Swapping side chains on a minibinder against a Nocardioides family 28 glycosyl transferase

The binder covered a mostly helical surface of this glycosyl transferase, a hydrophobic patch bordered by arginines and a histidine. Every structure and binding outcome here was computed, not measured.

Target sequence: MSAPLVVAMVGTDHHPFDRLVGWLDRLAASLGPRAEIVVQHGHSVRPQVASGVEFVDQEQLTDLLDRAAVVVCHGGPGTIMDARRAGHVPVCVPRDPSRGEHVDAHQERFAAVVEDAGVVRLATDFPALADQVAATLRARGPQADVTEIEAAAEESAARFARQIDPVVGRPVRRVRSVRRALLSRVAR

Starting binder, 89 residues: MRRRSREDLEFLADFLESLSADDEEAIKEAAEMFAFLLEEGLEPELEQILDAMSGPTRRKFSQLYRRTKEQGLPIEQIEEIIENIAKER

Folding the sequences together gives this model.
């Protein structure tokens, strides 16, 4: 089977976000054949290990997001919205204006507000990014395929992602064992 | 999110209040924030942002909120209205 796809939207802002591209290359090297990472990098440096796409149109973006197992995004509200509409809880790495990555902090502040609502997962350093991506990939392995089939058959009240996304994202049913298992794999 | 959440909401309120009509990207992002919060059912967060606004445009943003909530305005229309609010300042 093909490796699961990680789609990272670094953004199209003229301020480079080379820090995130570097983290994604480091992650791609760490995951090796366990995942394919595609980075939409815009005006940022092209990734050296991950696959890069400079810009995408809306149709290409929709296709990437629909195929993705994991979405990583910058803090732009439009990018987060696109990921959410495709059924993801994206891993969000907000641009930092003190590093010249954006004009001011409104993206960081917005991401913090919506993280409290459970619609994104913030990652503010590389270990957090790596842990969140690995955890999501683990959950979507062979078990995810069976769960998708069962969810389609079981779908109570036509549970569409938008109507039940807050319920699906509630941490109470998030499994602690998945987090522990992922941490032990990272130690390999 | 005790103090940090309030600070974030206040920052976003100041962001909306200080929008420049010439800053097309900021206006676009403001519209995206509006649409996103409504689409995700985060009306309380949007209301808190609006309630934290202290400037003269608060009423127009509140009207936009009510219209969007009631009518489901497309994001392009939200953006145009925000631009007009910024121009009238």
């Amino acid at each position: 089977m093909s490796a699961p796809l990680v789609v990272a939207m670094v953004g199209t802002d003229h301020h480079p976000f080379d820090r995130l591209v570097g983290w994604l290359d480091r992650l791609a090297a760490s995951l090796g054949p366990r995942a394919e990472i595609v980075v939409q990098h815009g005006h940022s440096v092209r990734p050296q290990v991950a696959s890069g796409v400079e810009f995408v149109d809306q149709e290409q973006l929709t296709d990437l997001l629909d195929r993705a197992a994991v979405v990583v995004c910058h803090g732009g509200p439009g990018t987060i919205m696109d990921a959410r509409r495709a059924g993801h809880v994206p891993v969000c790495v907000p641009r930092d204006p003190s590093r010249g990555e954006h004009v001011d902090a409104h993206q960081e502040r917005f991401a913090a507000v919506v993280e409290d609502a459970g619609v994104v997962r913030l990652a503010t350093d590389f270990p957090a990014l790596a842990d969140q991506v690995a955890a999501t990939l683990r959950a979507r392995g062979p078990q995810a395929d069976v769960t998708e089939i069962e969810a389609a058959a079981e779908e109570s009240a036509a549970r569409f992602a938008r109507q039940i996304d807050p319920v699906v994202g509630r941490p109470v049913r998030r499994v602690r064992s998945v987090r522990r298992a992922l941490l032990s794999r990272v130690a390999r | 999110m005790r103090r940090r959440s309030r600070e974030d909401l206040e920052f976003l309120a100041d962001f909306l209040e200080s929008l420049s009509a010439d800053d097309e990207e900021a206006i676009k992002e403001a519209a995206e924030m509006f649409a996103f919060l409504l689409e995700e059912g985060l009306e309380p967060e949007l209301e808190q942002i609006l309630d934290a606004m202290s400037g003269p445009t608060r009423r127009k943003f509140s009207q936009l909120y009510r219209r969007t909530k009631e009518q489901g305005l497309p994001i392009e229309q939200i953006e145009e209205i925000i631009e007009n609010i910024a121009k009238e300042r």

Binder helix 1 lay along target H106, R109, F110 and V113, while helix 2 covered target P77, I80, M81 and F110 and formed salt bridges with R84 and R85. Swaps always refer to binder residues. Each mutant was built on the baseline, the best design so far, initially the starting binder.

Against the baseline, F36->A + L37->M + L42->W likely lost on binding by a wide margin. No reliable complex emerged. F36 had rested against target I80, M81, R84, F110, V114 and V119, with L37 on F110 and L42 on A117. Alanine may have left that patch uncovered, though the other swaps could share the blame.

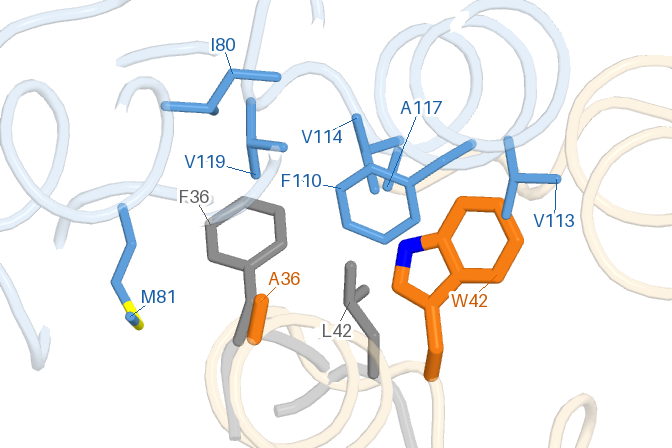
F36->A and L42->W near target M81, F110 and A117, with old side chains gray, new ones orange and target residues blue. Dashes in these pictures mark polar contacts in a single prediction; the discussion ignores those that don't recur across predictions.

Given S5->H + F11->I + E39->F, the mutant was expected to fall short of the baseline. In a shifted pose, H5 reached target A112 and V113 and hydrogen-bonded to D116. However, I11 kept only R109, where the phenylalanine had also covered A105 and H106, and F39 gave up the salt bridge to R85. Those losses apparently outweighed the gain.

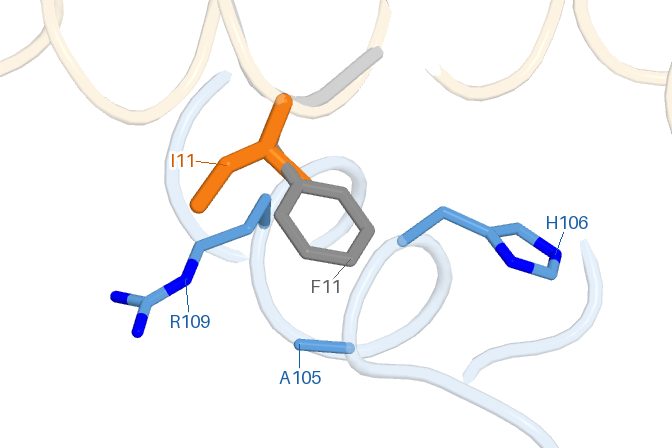
F11->I beside target A105, H106 and R109.

Judged against the baseline, E7->R + E32->I + L42->E gave greatly diminished predicted binding. The binder could not be placed with confidence. E32 had hydrogen-bonded to the backbone of target G78, which an isoleucine side chain cannot do. The other swaps may have put a positive charge near target R109 and a carboxylate against nonpolar A117.

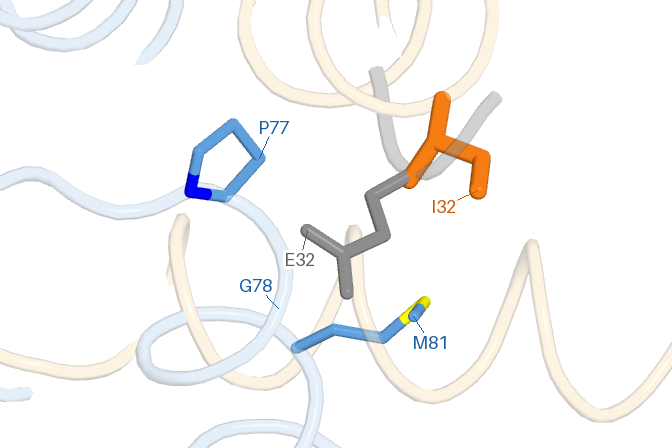
E32->I beside target P77, G78 and M81.

Once F11->I + F15->L + E40->V was made, the modelled interaction was severely undermined. I11 again lost target A105 and H106, although L15 still touched H106. V40 stayed against target R84 but could not form the salt bridge, and F36 lost target V114. Removing both aromatic rings and a charge pair was plausibly too much.

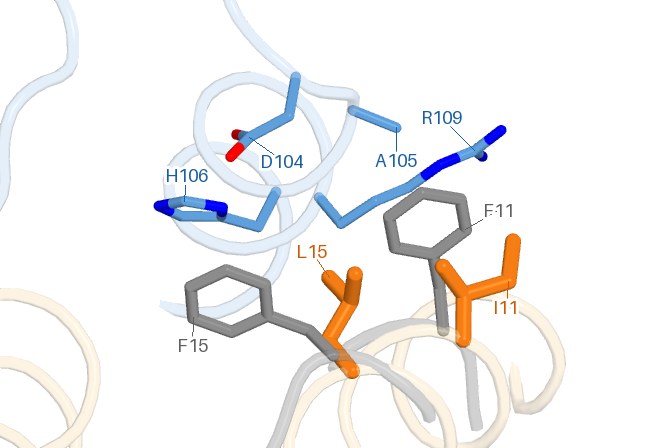
F11->I and F15->L near target A105, H106 and R109.

With D8->N + T57->S, the binder's affinity was predicted to rise, and this became the baseline. N8 replaced the salt bridge to target R109 with a hydrogen bond, while position 57 had no lasting target contact before or after. The pose shifted, and binder R2 paired with target D116. A neutral amide seemed adequate beside R109, but neither swap was tried alone.

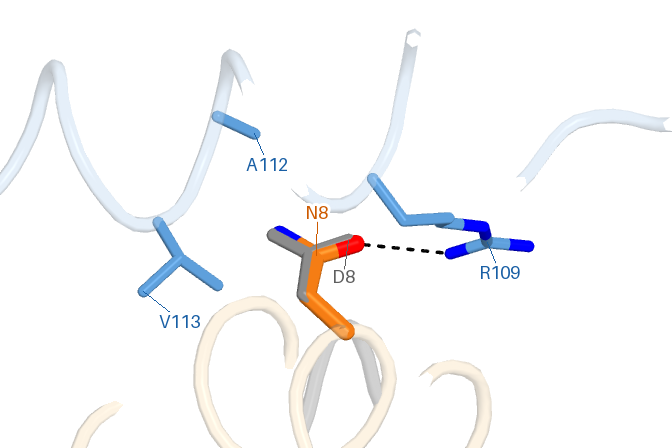
D8->N beside target R109, A112 and V113.

Against the new baseline, L12->A + L42->Y likely lost heavily on binding. It yielded no trustworthy pose. L12 had nestled among target H106, R109 and F110, where alanine would probably leave a hollow. Tyrosine also brought a large ring with a polar tip to the spot beside target A117.

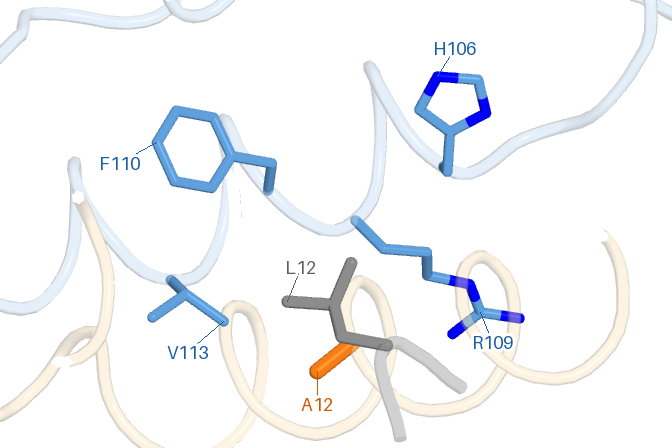
L12->A among target H106, R109 and F110.

Given L9->F + F36->L + E79->F, the mutant was expected to surpass the baseline, and all three swaps were carried forward. F9 sat on target V113 as the leucine had. L36 kept target I80, M81 and F110 but let go of R84, V114 and V119, and binder position 79 remained without a steady contact. The pose shifted, so the smaller leucine may have let helix 2 settle better, but the contacts alone did not explain the gain.

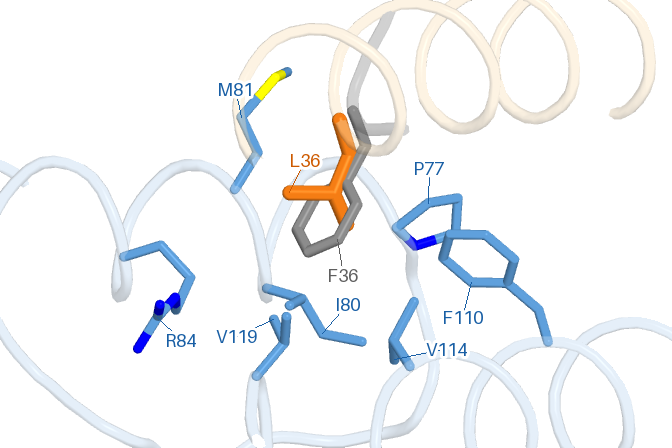
F36->L among target I80, M81, R84, F110, V114 and V119.

Judged against that baseline, N8->W + F11->Q + F15->R gave much weaker predicted binding. W8 spread over target R109, A112 and V113 but lost the hydrogen bond. Q11 hydrogen-bonded to R109 while abandoning A105 and H106, and R15 formed a salt bridge with target D104. As the pose moved, binder L12 and M33 both came off H106. The new polar links seemed a poor trade for nonpolar cover around that histidine.

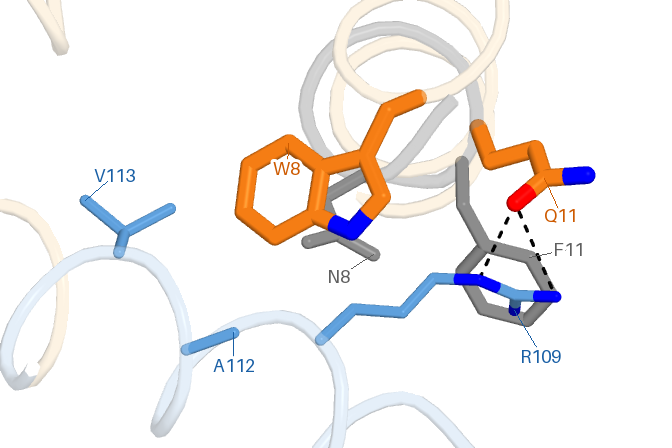
N8->W and F11->Q near target R109, A112 and V113.

Once E7->Q + F11->Q + F15->E was made, the computed interaction was weakened. Q7 lost a faint contact with target R109, and Q11 again held only that arginine. E15 stayed on H106 and formed a salt bridge with R109, but sat close to the target's negatively charged D104. In the shifted pose, binder N8 lost its hydrogen bond to R109. Again, polar groups did not appear to replace the rings.

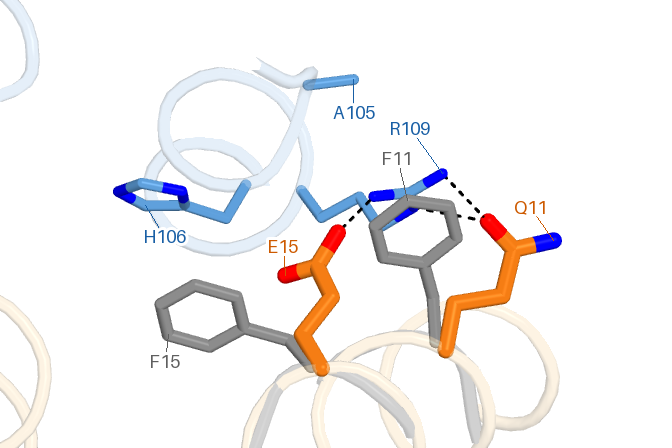
F15->E and F11->Q near target A105, H106 and R109.

With F9->D + E29->D, affinity was predicted to fall steeply. D9 no longer held target V113. D29 kept the hydrogen bonds to target H106 and Q107 and added one to H102, but the binder adopted a different pose. Losing the hydrophobic contact at position 9 may have unseated helix 1, or the shorter acid may have pulled helix 2 out of place.

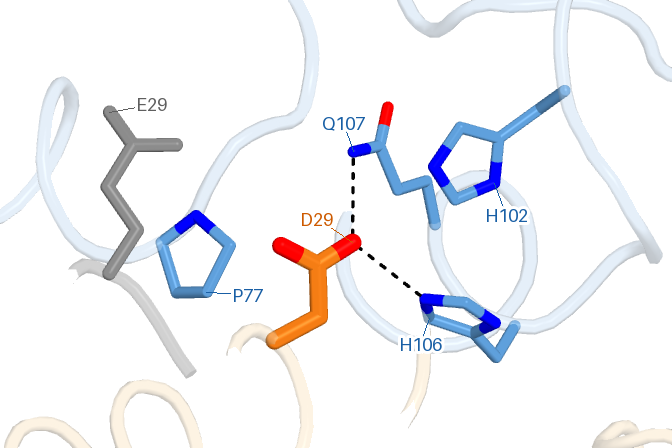
E29->D beside target P77, H102, H106 and Q107.

Against the baseline, E7->D + L36->V + L42->F likely lost on binding. D7 only grazed target R109, as the glutamate had. The pose shifted, and F42 extended beyond target A117 to V113, V114 and V119, while V36 kept M81 and F110 but lost I80. Broader coverage at the edge apparently did not compensate for a shorter side chain in the middle.

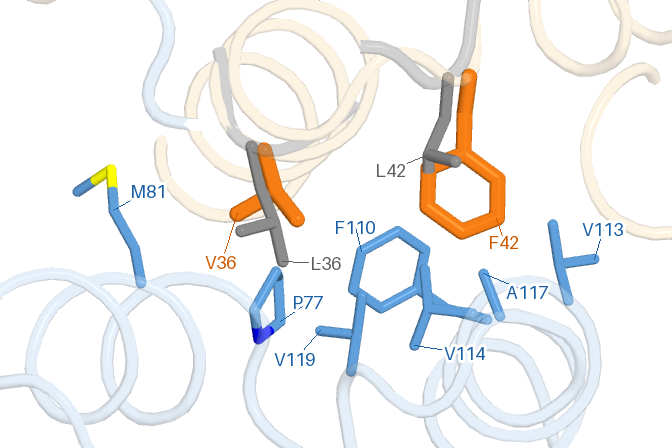
L36->V and L42->F near target M81, F110, V114 and A117.

Given L12->W + M33->V, the mutant was expected to fall far short of the baseline. W12 touched target H106, R109 and F110, just as leucine had, but the pose shifted. V33 retained target P77 and F110 and lost H106. Tryptophan may have been too bulky, and valine too short to stand in for the flexible methionine.

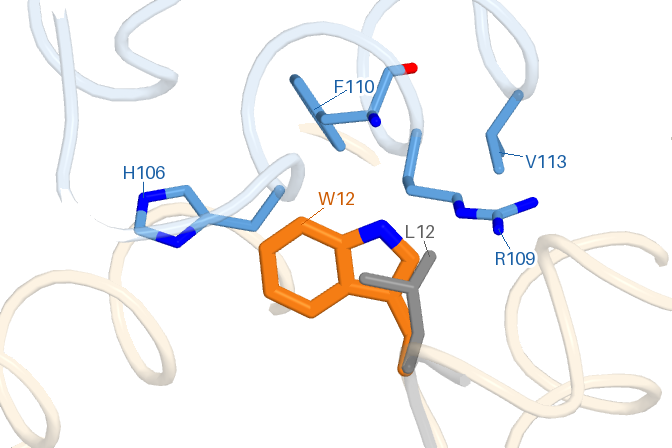
L12->W among target H106, R109, F110 and V113.

Judged against the baseline, F11->I + L36->W + I75->L gave sharply reduced predicted binding. No dependable pose was found. Isoleucine at 11 had shed contacts in earlier mutants, and tryptophan may have overfilled the space by target I80, M81 and F110. Binder I75 had only brushed target M81, making it a less obvious suspect.

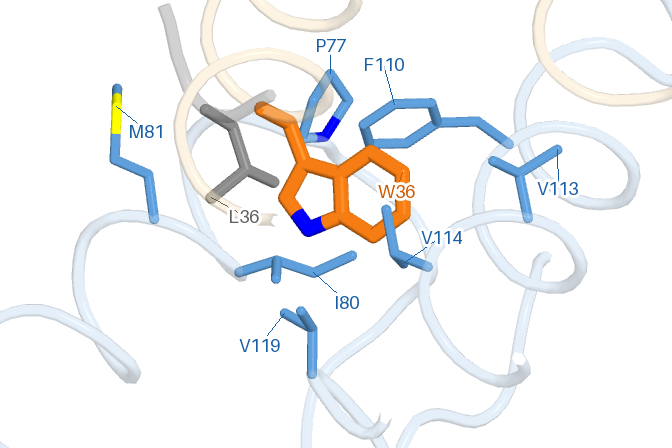
L36->W near target I80, M81 and F110.

Once L12->I + L37->E was made, the modelled interaction was badly undermined. The complex could not be modelled convincingly. Both leucines had touched target F110. Glutamate would put a charge against that ring, and isoleucine, branching closer to the backbone, may not have fitted the space leucine filled. Either could have been responsible.

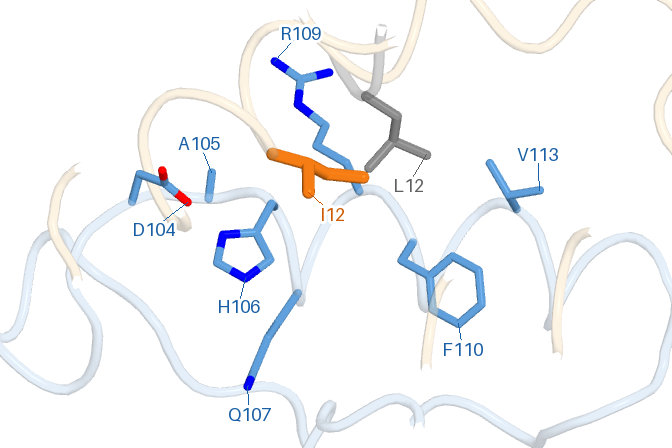
L12->I near target H106, R109 and F110.

With F15->M + L36->I + E45->A, affinity was predicted to fall. M15 still met target H106, and I36 kept I80, M81 and F110 while adding P77 in a shifted pose. A45 retained only a glancing contact with target V113. So little was lost that the contacts explained this poorly, though side-chain shape may have mattered.

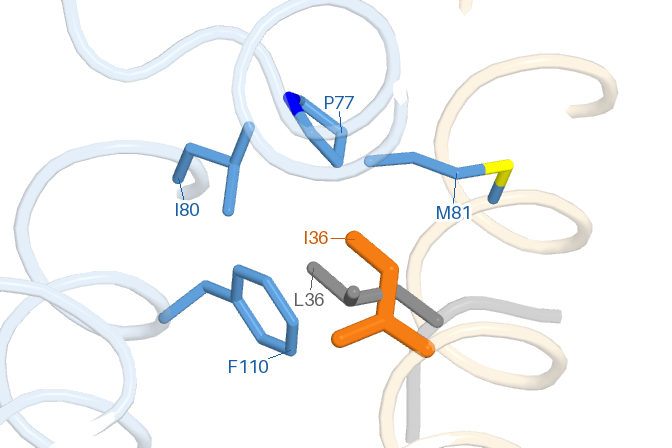
L36->I among target P77, I80, M81 and F110.

The best design overall carried D8->N + L9->F + F36->L + T57->S + E79->F. It was predicted to bind better than the start, with a confidently modelled interface.

Final binder: MRRRSRENFEFLADFLESLSADDEEAIKEAAEMFALLLEEGLEPELEQILDAMSGPSRRKFSQLYRRTKEQGLPIEQIFEIIENIAKER

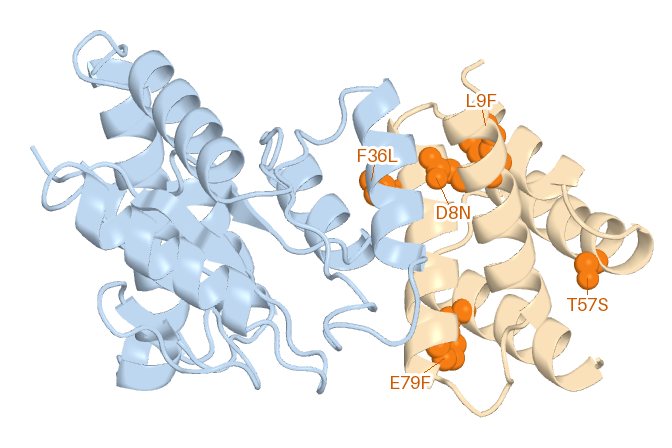
The whole final complex, with the target pale blue, the binder pale orange and side chains that differ from the start as orange spheres.

Since swaps always came in groups, the preferences at single positions remained inferences. The predictions favored a closely fitted hydrophobic center around target F110, formed by binder L12, M33, L36 and L37. Leucine did best at 12 and 36, where mutants with smaller, beta-branched or tryptophan side chains all lost. Around it, they favored phenylalanines at 11 and 15 over target H106, a hydrophobic residue at 9 on target V113, and leucine at 42 beside target A117.

At the rim, the favored design had N8 hydrogen-bonded to target R109, S5 to D116, E29 to H106 and Q107, and E32 to the G78 backbone, with E39 and E40 pairing with target R85 and R84. The predictions argued against removing those glutamates, placing charges on the hydrophobic patch, or trading nonpolar cover around target H106 for extra polar contacts.